Designing a minibinder against bacterial thioredoxin

The surface covered by this binder lay beside the active site of a bacterial thioredoxin, a small protein that reduces disulfide bonds in other proteins. It consisted mostly of loops and a short helix, and it offered an exposed tryptophan, a methionine, several polar side chains and stretches of backbone available for hydrogen bonding.

Target sequence: MGANVVEINDTNFQAEVISSDQPVLVDFWAPWCGPCRKIAPMIDELASENVGKAKVGKVNVDDSQSSAMQYGIEAIPTLIIFHKGQPVQRFQGIPNKARVQEALDAAKA

Starting binder sequence: SEVKRMARRAEEEFKRKVERGGITDEEFEELARDVRRVLKRAKSVLEGLYALHDIFLILFSLLIERGLDEEIEKLRRVKRRVKREYLRSQ

Predicted starting complex, target first:
């Protein structure tokens, strides 16, 4: 997990995601998920490239059942962009980095 | 917990069928029966819903990784049926 990626779980989801003043990209993942591991470098890049503009965090679904169920995570990886506490964009599977960045840019901080 | 252990066994059994390369309709019905047994051991509706969600999240993720589209649709129908039955029984 890169230095700019926030560890998010059921305990801090409200503070880190819902109450954030910035858009938040949340990567729902698990250690057993091969495709999740394949996109981890892309998630790290998005985090470092958006410091001060957006928050990037990861939720391990093995450790955060409430959050995964609340947001209807049917499969992983799934990325959700939150803005003002609301999900505004969702990507299931291996996403294109540029499209994720465009969605982050479209979310107003 | 006992629910988590039972869920893990059902998941591993289904995973082996996925690795074998094909899942028959009877094997989907076996899965449905296994999940119903797991849900019967839940001590609350919430524990049951968590177990249901976690089991199918893992199974969908496995099928999607392998591109097994027909099996994905069958799994979706199994989940919908078992969840509906569970909620009606509460």
């Amino acid at each position: 997990m890169g230095a700019n990626v926030v560890e998010i779980n059921d305990t801090n989801f409200q503070a880190e995601v819902i109450s954030s003043d910035q858009p938040v990209l949340v990567d729902f993942w698990a250690p057993w998920c091969g495709p999740c591991r394949k996109i981890a470098p892309m998630i790290d890049e998005l985090a470092s490239e958006n410091v001060g503009k957006a928050k990037v965090g990861k939720v391990n679904v093995d450790d955060s059942q409430s959050s995964a169920m609340q947001y209807g995570i049917e499969a992983i990886p799934t990325l959700i962009i939150f803005h003002k506490g609301q999900p505004v964009q969702r990507f299931q599977g291996i996403p294109n980095k540029a499209r994720v960045q465009e969605a982050l840019d479209a979310a107003k901080a | 917990s006992e629910v988590k252990r039972m869920a893990r066994r059902a998941e591993e059994e289904f995973k082996r069928k996925v690795e074998r390369g094909g899942i028959t309709d009877e094997e989907f019905e076996e899965l449905a029966r296994d999940v119903r047994r797991v849900l019967k051991r839940a001590k609350s509706v919430l524990e049951g819903l968590y177990a249901l969600h976690d089991i199918f999240l893992i199974l969908f993720s496995l099928l999607i990784e392998r591109g097994l589209d027909e099996e994905i649709e069958k799994l979706r129908r199994v989940k919908r049926r078992v969840k509906r039955e569970y909620l009606r029984s509460q």

The binder was a helical protein of 90 residues that laid its third helix across this surface, from the target's Q65 and M69 at one end to its W32 and P35 at the other. All structures and binding outcomes here were computed predictions, never measured in an assay. Each design was made from the best one so far, called the reference, and compared with it.

The first design combined the replacements L49Y, F56L, S61E and E65D. The binder's L49 had rested on target M69, F56 had grazed target E74, and E65 had met target P35, while S61 had touched target W32 and hydrogen-bonded to the backbone of target I76. In predicted standing, this set fell far below the reference. No reliable bound arrangement emerged. A glutamate may have been too large for the serine's site, but no single replacement could be blamed.

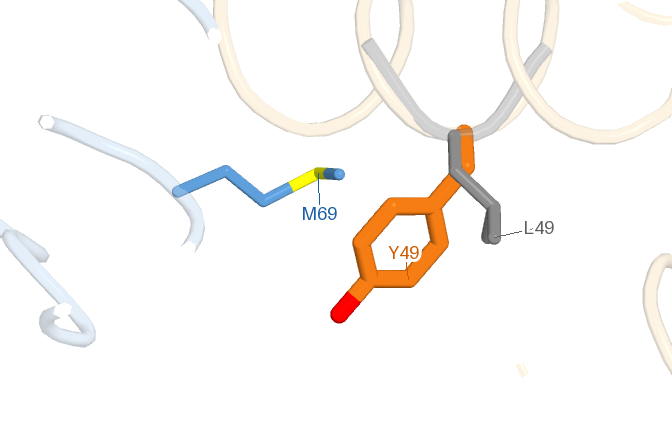
L49Y is overlaid on the earlier pose beside target M69, with the old side chain gray, the new one orange and the target blue. Throughout, dashed lines are the polar contacts of just the one model drawn; the text counts only contacts that most of the models share.

The next design carried L49M, Y50F, H53F and L57F. L49 had touched target M69, and Y50 the target's Q65, S66 and M69. H53 had lain against target A68 and M69 and bonded to the backbone of target I73, while L57 had covered target V61, I73 and E74. Put simply, the binder was predicted to stick far less tightly. It could not be placed with confidence, perhaps because polar groups were lost or because a ring crowded position 57.

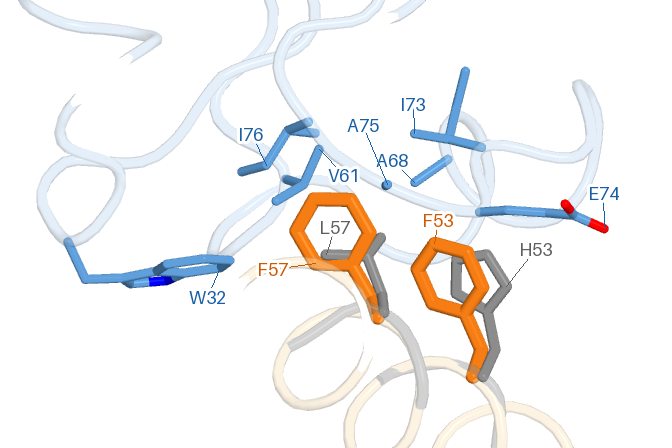
L57F and H53F are overlaid on the earlier pose near target V61, A68, I73 and E74.

H53Q alone changed the histidine that had bonded to the backbone of target I73. When assessed, this binder was predicted to outperform the reference, and it took that role. The glutamine stayed against target A68 and M69 but hydrogen-bonded to the backbone of target Q65 and M69. A flexible amide could probably find backbone partners more easily than a rigid ring.

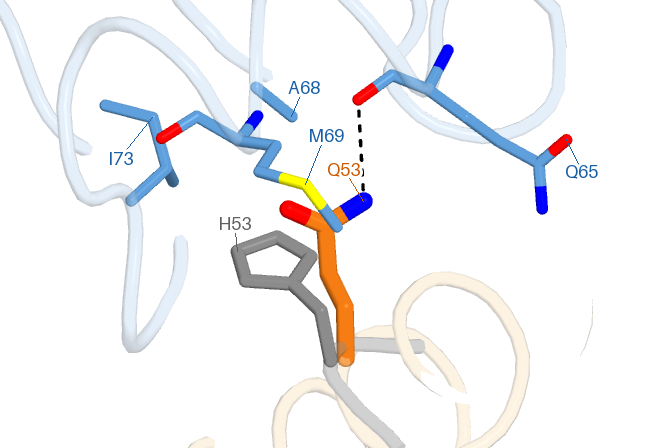
H53Q is shown with target Q65, A68, M69 and I73.

S61T added a methyl group to the serine that had touched target W32 and bonded to target I76. Once it was made, the binder was expected to bind better, and the replacement was carried forward. Threonine preserved both interactions and also packed against target I76, so the methyl may have filled a little spare room in this version of the interface.

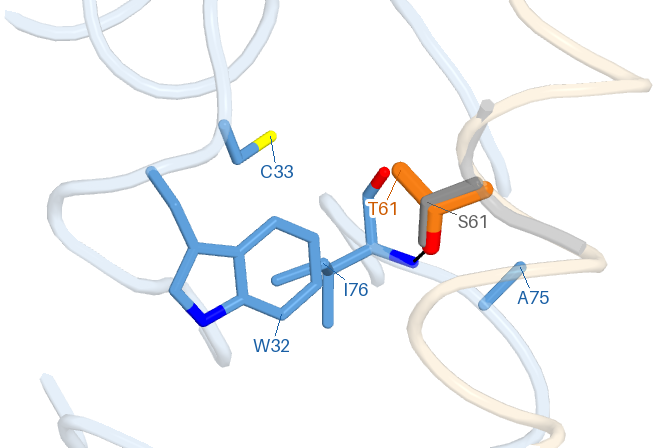
S61T is shown with target W32, C33, A75 and I76.

Y50S, F56H, L57R and E65V came together. Y50 had covered target Q65, S66 and M69, F56 had brushed target E74, and E65 had touched target P35. L57 had nestled among target W32, V61, I73, E74 and A75. With these in place, modelled binding was far worse than for the reference. No dependable pose was found. Putting a charged arginine into a largely nonpolar site was a plausible cause, although that replacement was not isolated.

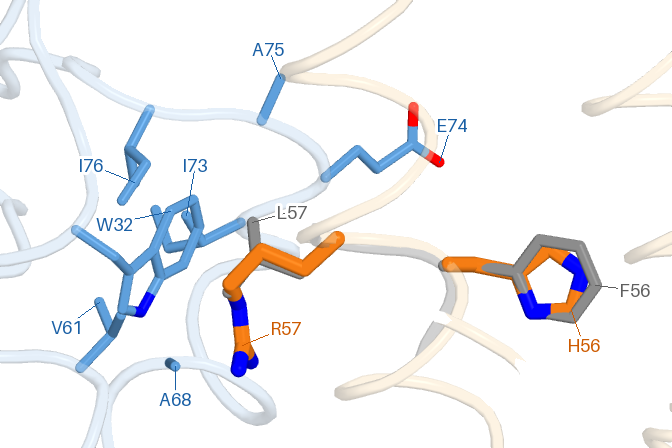
L57R and F56H are overlaid on the earlier pose near target W32, V61, I73 and E74.

Q53Y replaced the glutamine that had bonded to the backbone of target Q65 and M69. Against the reference, it was predicted to underperform by a wide margin. The tyrosine touched target A68 and M69 and bonded to the backbone of target I73, much as histidine had. Binder F60 gained contact with target E74, and binder Y50 left target S66. The site seemed to suit a slim amide better than a ring, though these contacts hardly explained so large a loss.

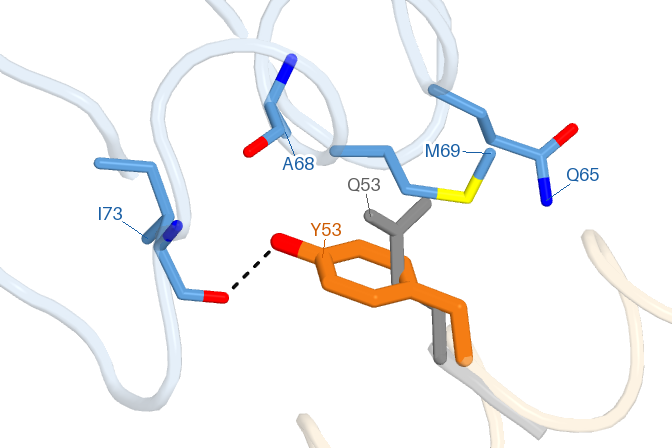
Q53Y is shown with target Q65, A68, M69 and I73.

Another design joined Y50L, D54Y, I58V and F60M. Y50 had lain on target Q65, S66 and M69, D54 had bonded to target Q65, I58 had touched target W32, and F60 had skimmed target E74 and A75. In short, the binder was predicted to hold on more tightly, and all four replacements entered the reference.

L50 still covered target Q65 and M69, and V58 still met target W32. Y54 packed against target D62 and Q65 and hydrogen-bonded to the former, while M60 settled on target E74. Elsewhere, binder K4 bonded to the backbone of target D62, Q53 switched its backbone bonding to target I73, and L57 traded target E74 for I76. Removing a negative charge near target D62 while adding a broad ring may have helped, but the credit belonged to the set.

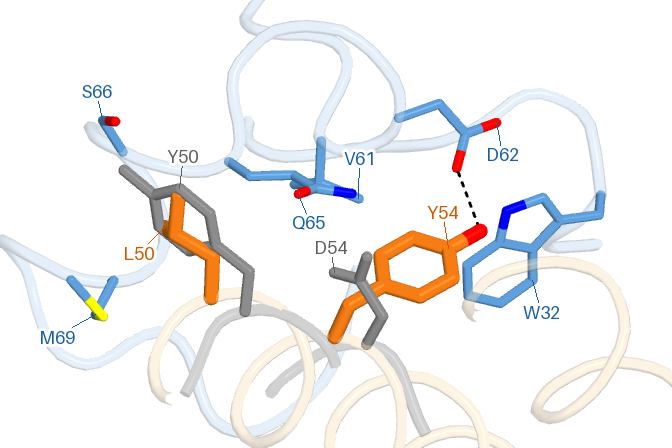
Y50L and D54Y are shown with target D62, Q65, S66 and M69.

E11I and I64M were paired next. E11, in the binder's first helix, had made no lasting target contact, and I64 had only brushed target E74, A75 and Q92. On assessment, the design surpassed the reference in predicted binding, and both replacements were kept. M64 packed against target A75 and Q92, while I11 found no steady partner. Binder K4 lost its bond to target D62, and T61 lost a contact with target A75. Methionine's reach offered one explanation, but an effect of I11 on the binder's own fold could not be excluded.

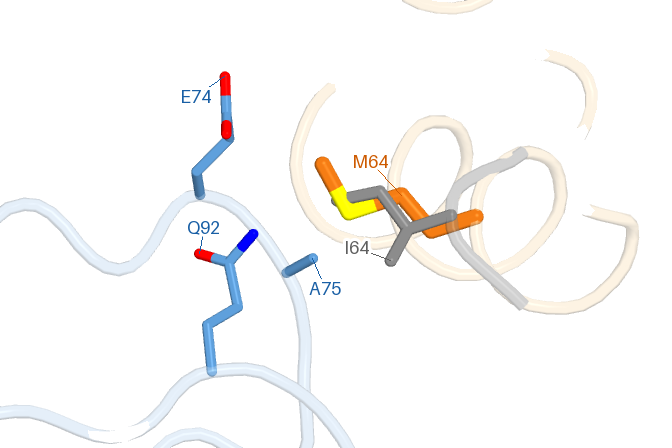
I64M is shown with target E74, A75 and Q92.

T61S restored serine where threonine had packed against target W32 and I76 and bonded to the latter's backbone. With that change made, the binder was expected to bind about equally well, and threonine stayed. Serine kept the hydrogen bond and touched target W32 and A75. The methyl's earlier advantage apparently depended on neighbours that had since changed.

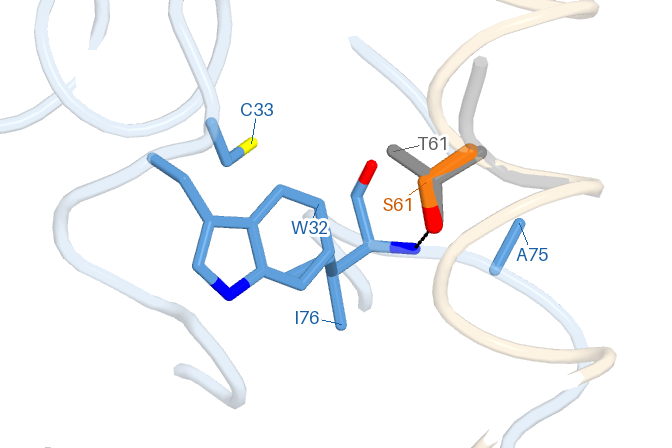
T61S is shown with target W32, C33, A75 and I76.

L46G removed a side chain that had only grazed target M69. With glycine in place, the target was engaged about as well in the prediction, and the reference was unchanged. Position 46 now had no steady contact, which suggested that the leucine had contributed little.

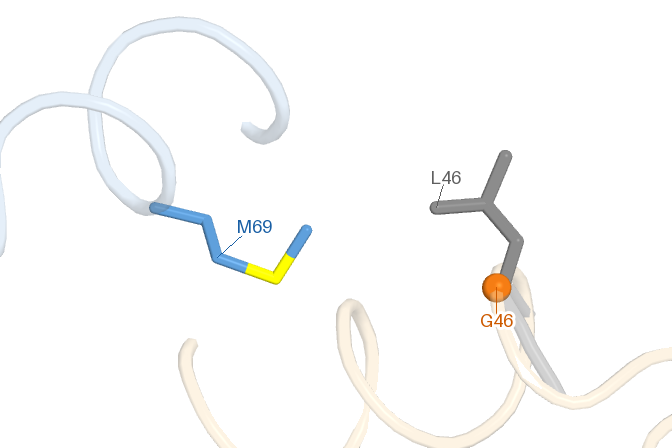
L46G is shown with target M69.

L50E, Q53I, T61F and M64F were then combined. L50 had covered target Q65 and M69, and Q53 had by now bonded to the backbone of target A68 and I73. T61 had held target W32 and I76, and M64 had met target A75 and Q92. The set's predicted standing was far below the reference. No convincing complex formed. Neither isoleucine nor phenylalanine could supply a side-chain hydrogen bond, a likely handicap, though the added bulk and charge may also have mattered.

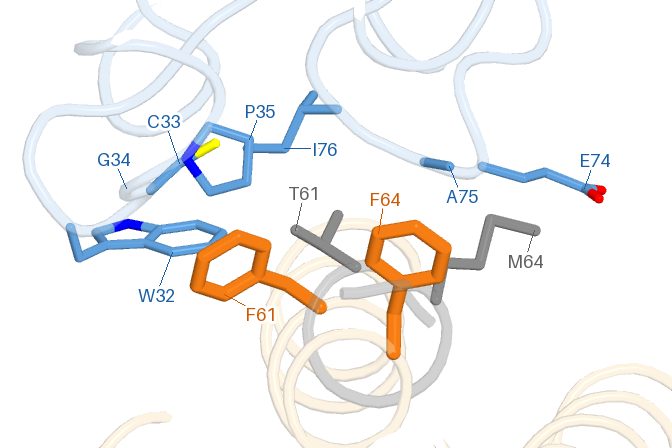
T61F and M64F are shown with target W32, P35, A75 and I76.

T61I exchanged the hydroxyl of the threonine beside target W32 and I76 for an ethyl group. Put simply, it made the predicted grip far weaker. The binder no longer had a trustworthy pose. Since serine and threonine both served here, the site probably needed a small side chain whose hydroxyl could reach the backbone of target I76.

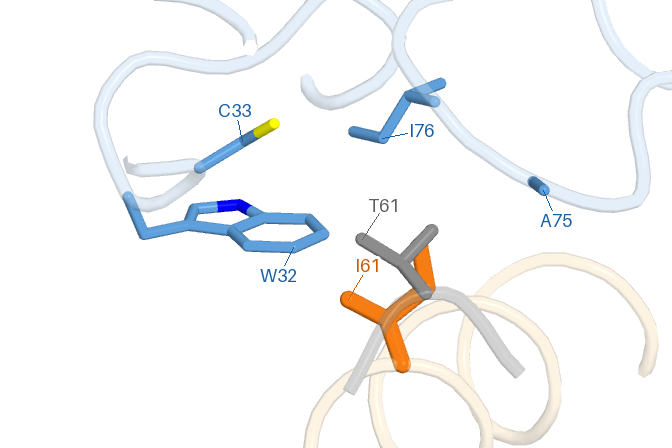
T61I is shown with target W32, C33, A75 and I76.

V58F enlarged a residue that had rested on target W32. When assessed, the binder was predicted to perform like the reference, and valine was retained. Phenylalanine packed on the same tryptophan, to which binder Y54 gained a hydrogen bond. The position seemed open enough for nonpolar groups of different sizes.

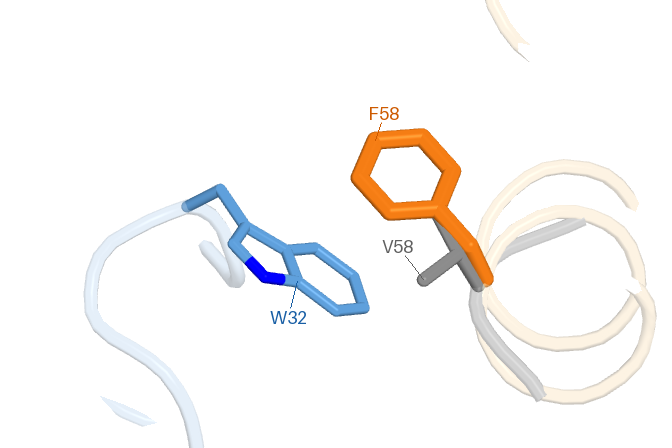
V58F is shown with target W32.

E65D shortened the acidic side chain that had touched target P35. Once it was made, binding was expected to be about as good, and the reference stood. Aspartate still reached the proline, so length appeared unimportant here.

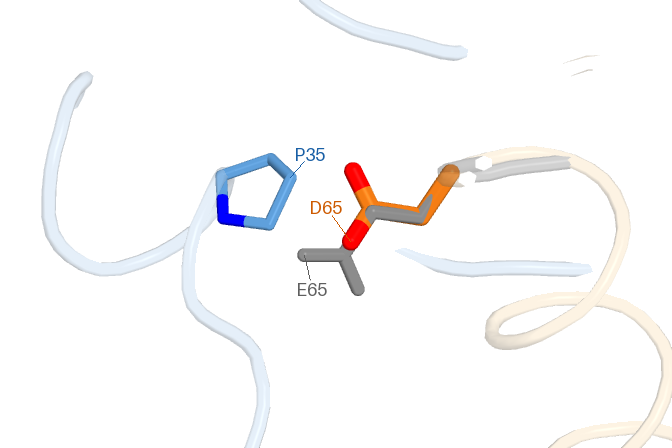
E65D is shown with target P35.

A further design carried L50V, V58I, M60F and T61S. L50 had touched target Q65 and M69, V58 target W32, M60 target E74 and A75, and T61 target W32 and I76. With these in place, the target was predicted to be engaged far less well. V50 and I58 kept their partners and S61 kept the backbone bond, but F60 only skimmed target E74. Binder L57 moved from target W32 toward E74, and binder R76 lost a salt bridge to that glutamate. Small packing losses may have added up, though no single contact accounted for the drop.

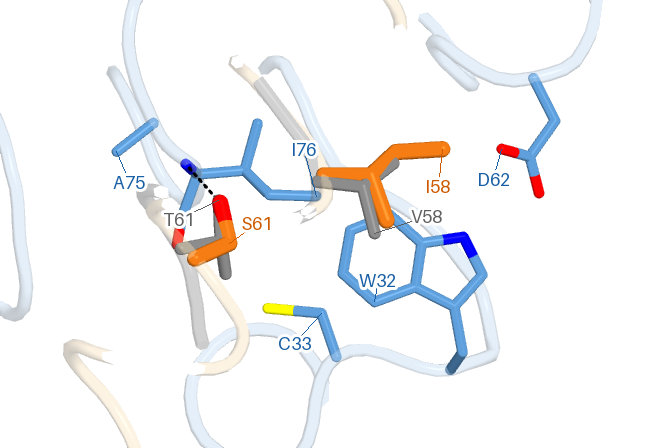
T61S and V58I are shown with target W32, D62, A75 and I76.

M64N put a short polar group where methionine had lain on target A75 and Q92. In predicted standing it matched the reference, and it was not adopted. Asparagine scarcely reached either residue. Binder L57 lost target W32, and binder M60 and R76 both lost target E74, so these contacts seemed dispensable in this setting.

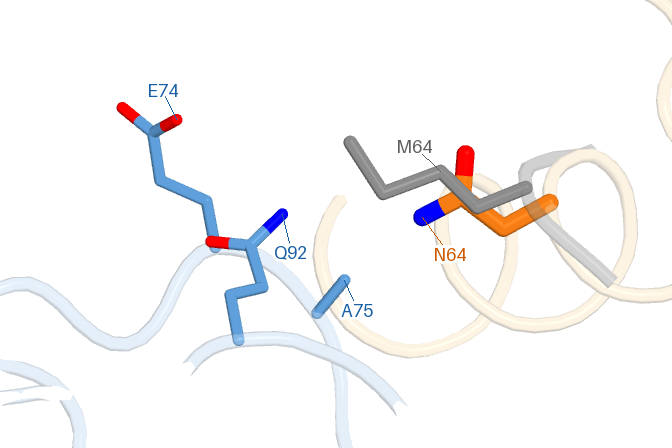
M64N is shown with target E74, A75 and Q92.

M64T replaced the same methionine beside target A75 and Q92. In short, the binder was predicted to stick much as before, and methionine remained. Threonine only brushed target A75, and binder L57 again left target W32. This cast further doubt on methionine's reach as the cause of the earlier gain from E11I and I64M.

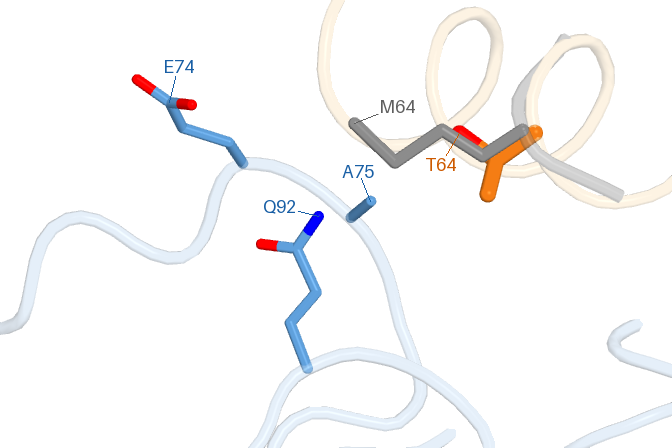
M64T is shown with target E74, A75 and Q92.

R76Y changed the arginine in the binder's fourth helix that had formed a salt bridge with target E74. On assessment, the design was predicted to underperform the reference and was set aside. Tyrosine made only glancing contact with that glutamate, which now touched binder L57 instead of M60. Lost charge attraction was a likely reason. Because M64N had broken the bridge at no evident cost, a nearby positive charge may have mattered more than the exact pairing.

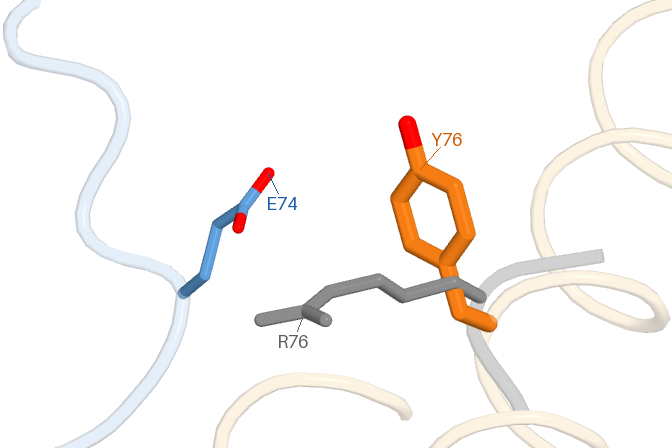
R76Y is shown with target E74.

M60H replaced the methionine that had rested on target E74 and A75. With that change made, the binder was expected to bind about equally well, and the reference was kept. Histidine held both contacts and added a hydrogen bond to the backbone of target E74. That bond may merely have repaid the cost of taking a polar ring out of water.

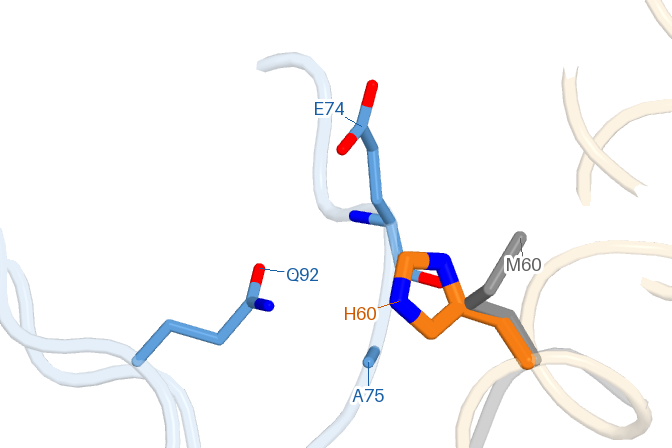
M60H is shown with target E74, A75 and Q92.

The best design overall carried E11I, Y50L, H53Q, D54Y, I58V, F60M, S61T and I64M. It was predicted to bind far better than the starting binder, with a confidently modelled interface.

Final binder sequence: SEVKRMARRAIEEFKRKVERGGITDEEFEELARDVRRVLKRAKSVLEGLLALQYIFLVLMTLLMERGLDEEIEKLRRVKRRVKREYLRSQ

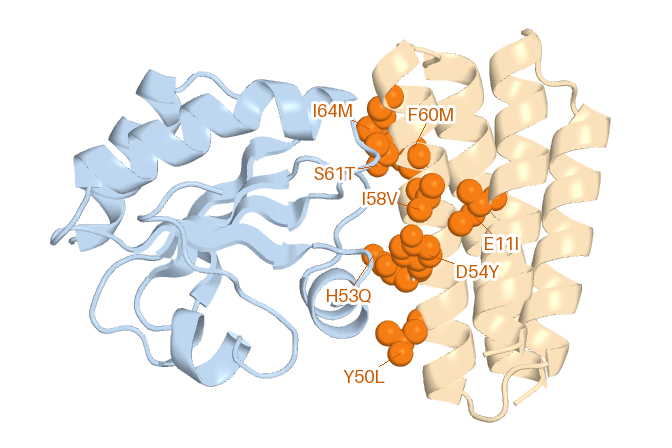
The final complex is shown with the target pale blue, the binder pale orange and the side chains that differ from the start as orange spheres.

For this target, the predictions favored a helix that combined nonpolar packing with hydrogen bonds to exposed backbone. The clearest preferences were threonine or serine at binder position 61, against target W32 and I76, and glutamine at position 53, beside target A68, M69 and I73. Between them, binder L57 covered target W32, V61, I73 and I76, although it was never varied alone. Binder L50 and Y54, near target M69, Q65 and D62, were favored as part of a group, and arginine was preferred to tyrosine at position 76, near target E74.

Other binder positions were more forgiving: 58 accepted valine or phenylalanine, 60 methionine or histidine, 64 shorter polar residues, and 65 either acid. The predictions argued against a larger nonpolar residue at 61, an aromatic ring at 53 and loss of the positive charge at 76, and more tentatively against charge or extra bulk at 57.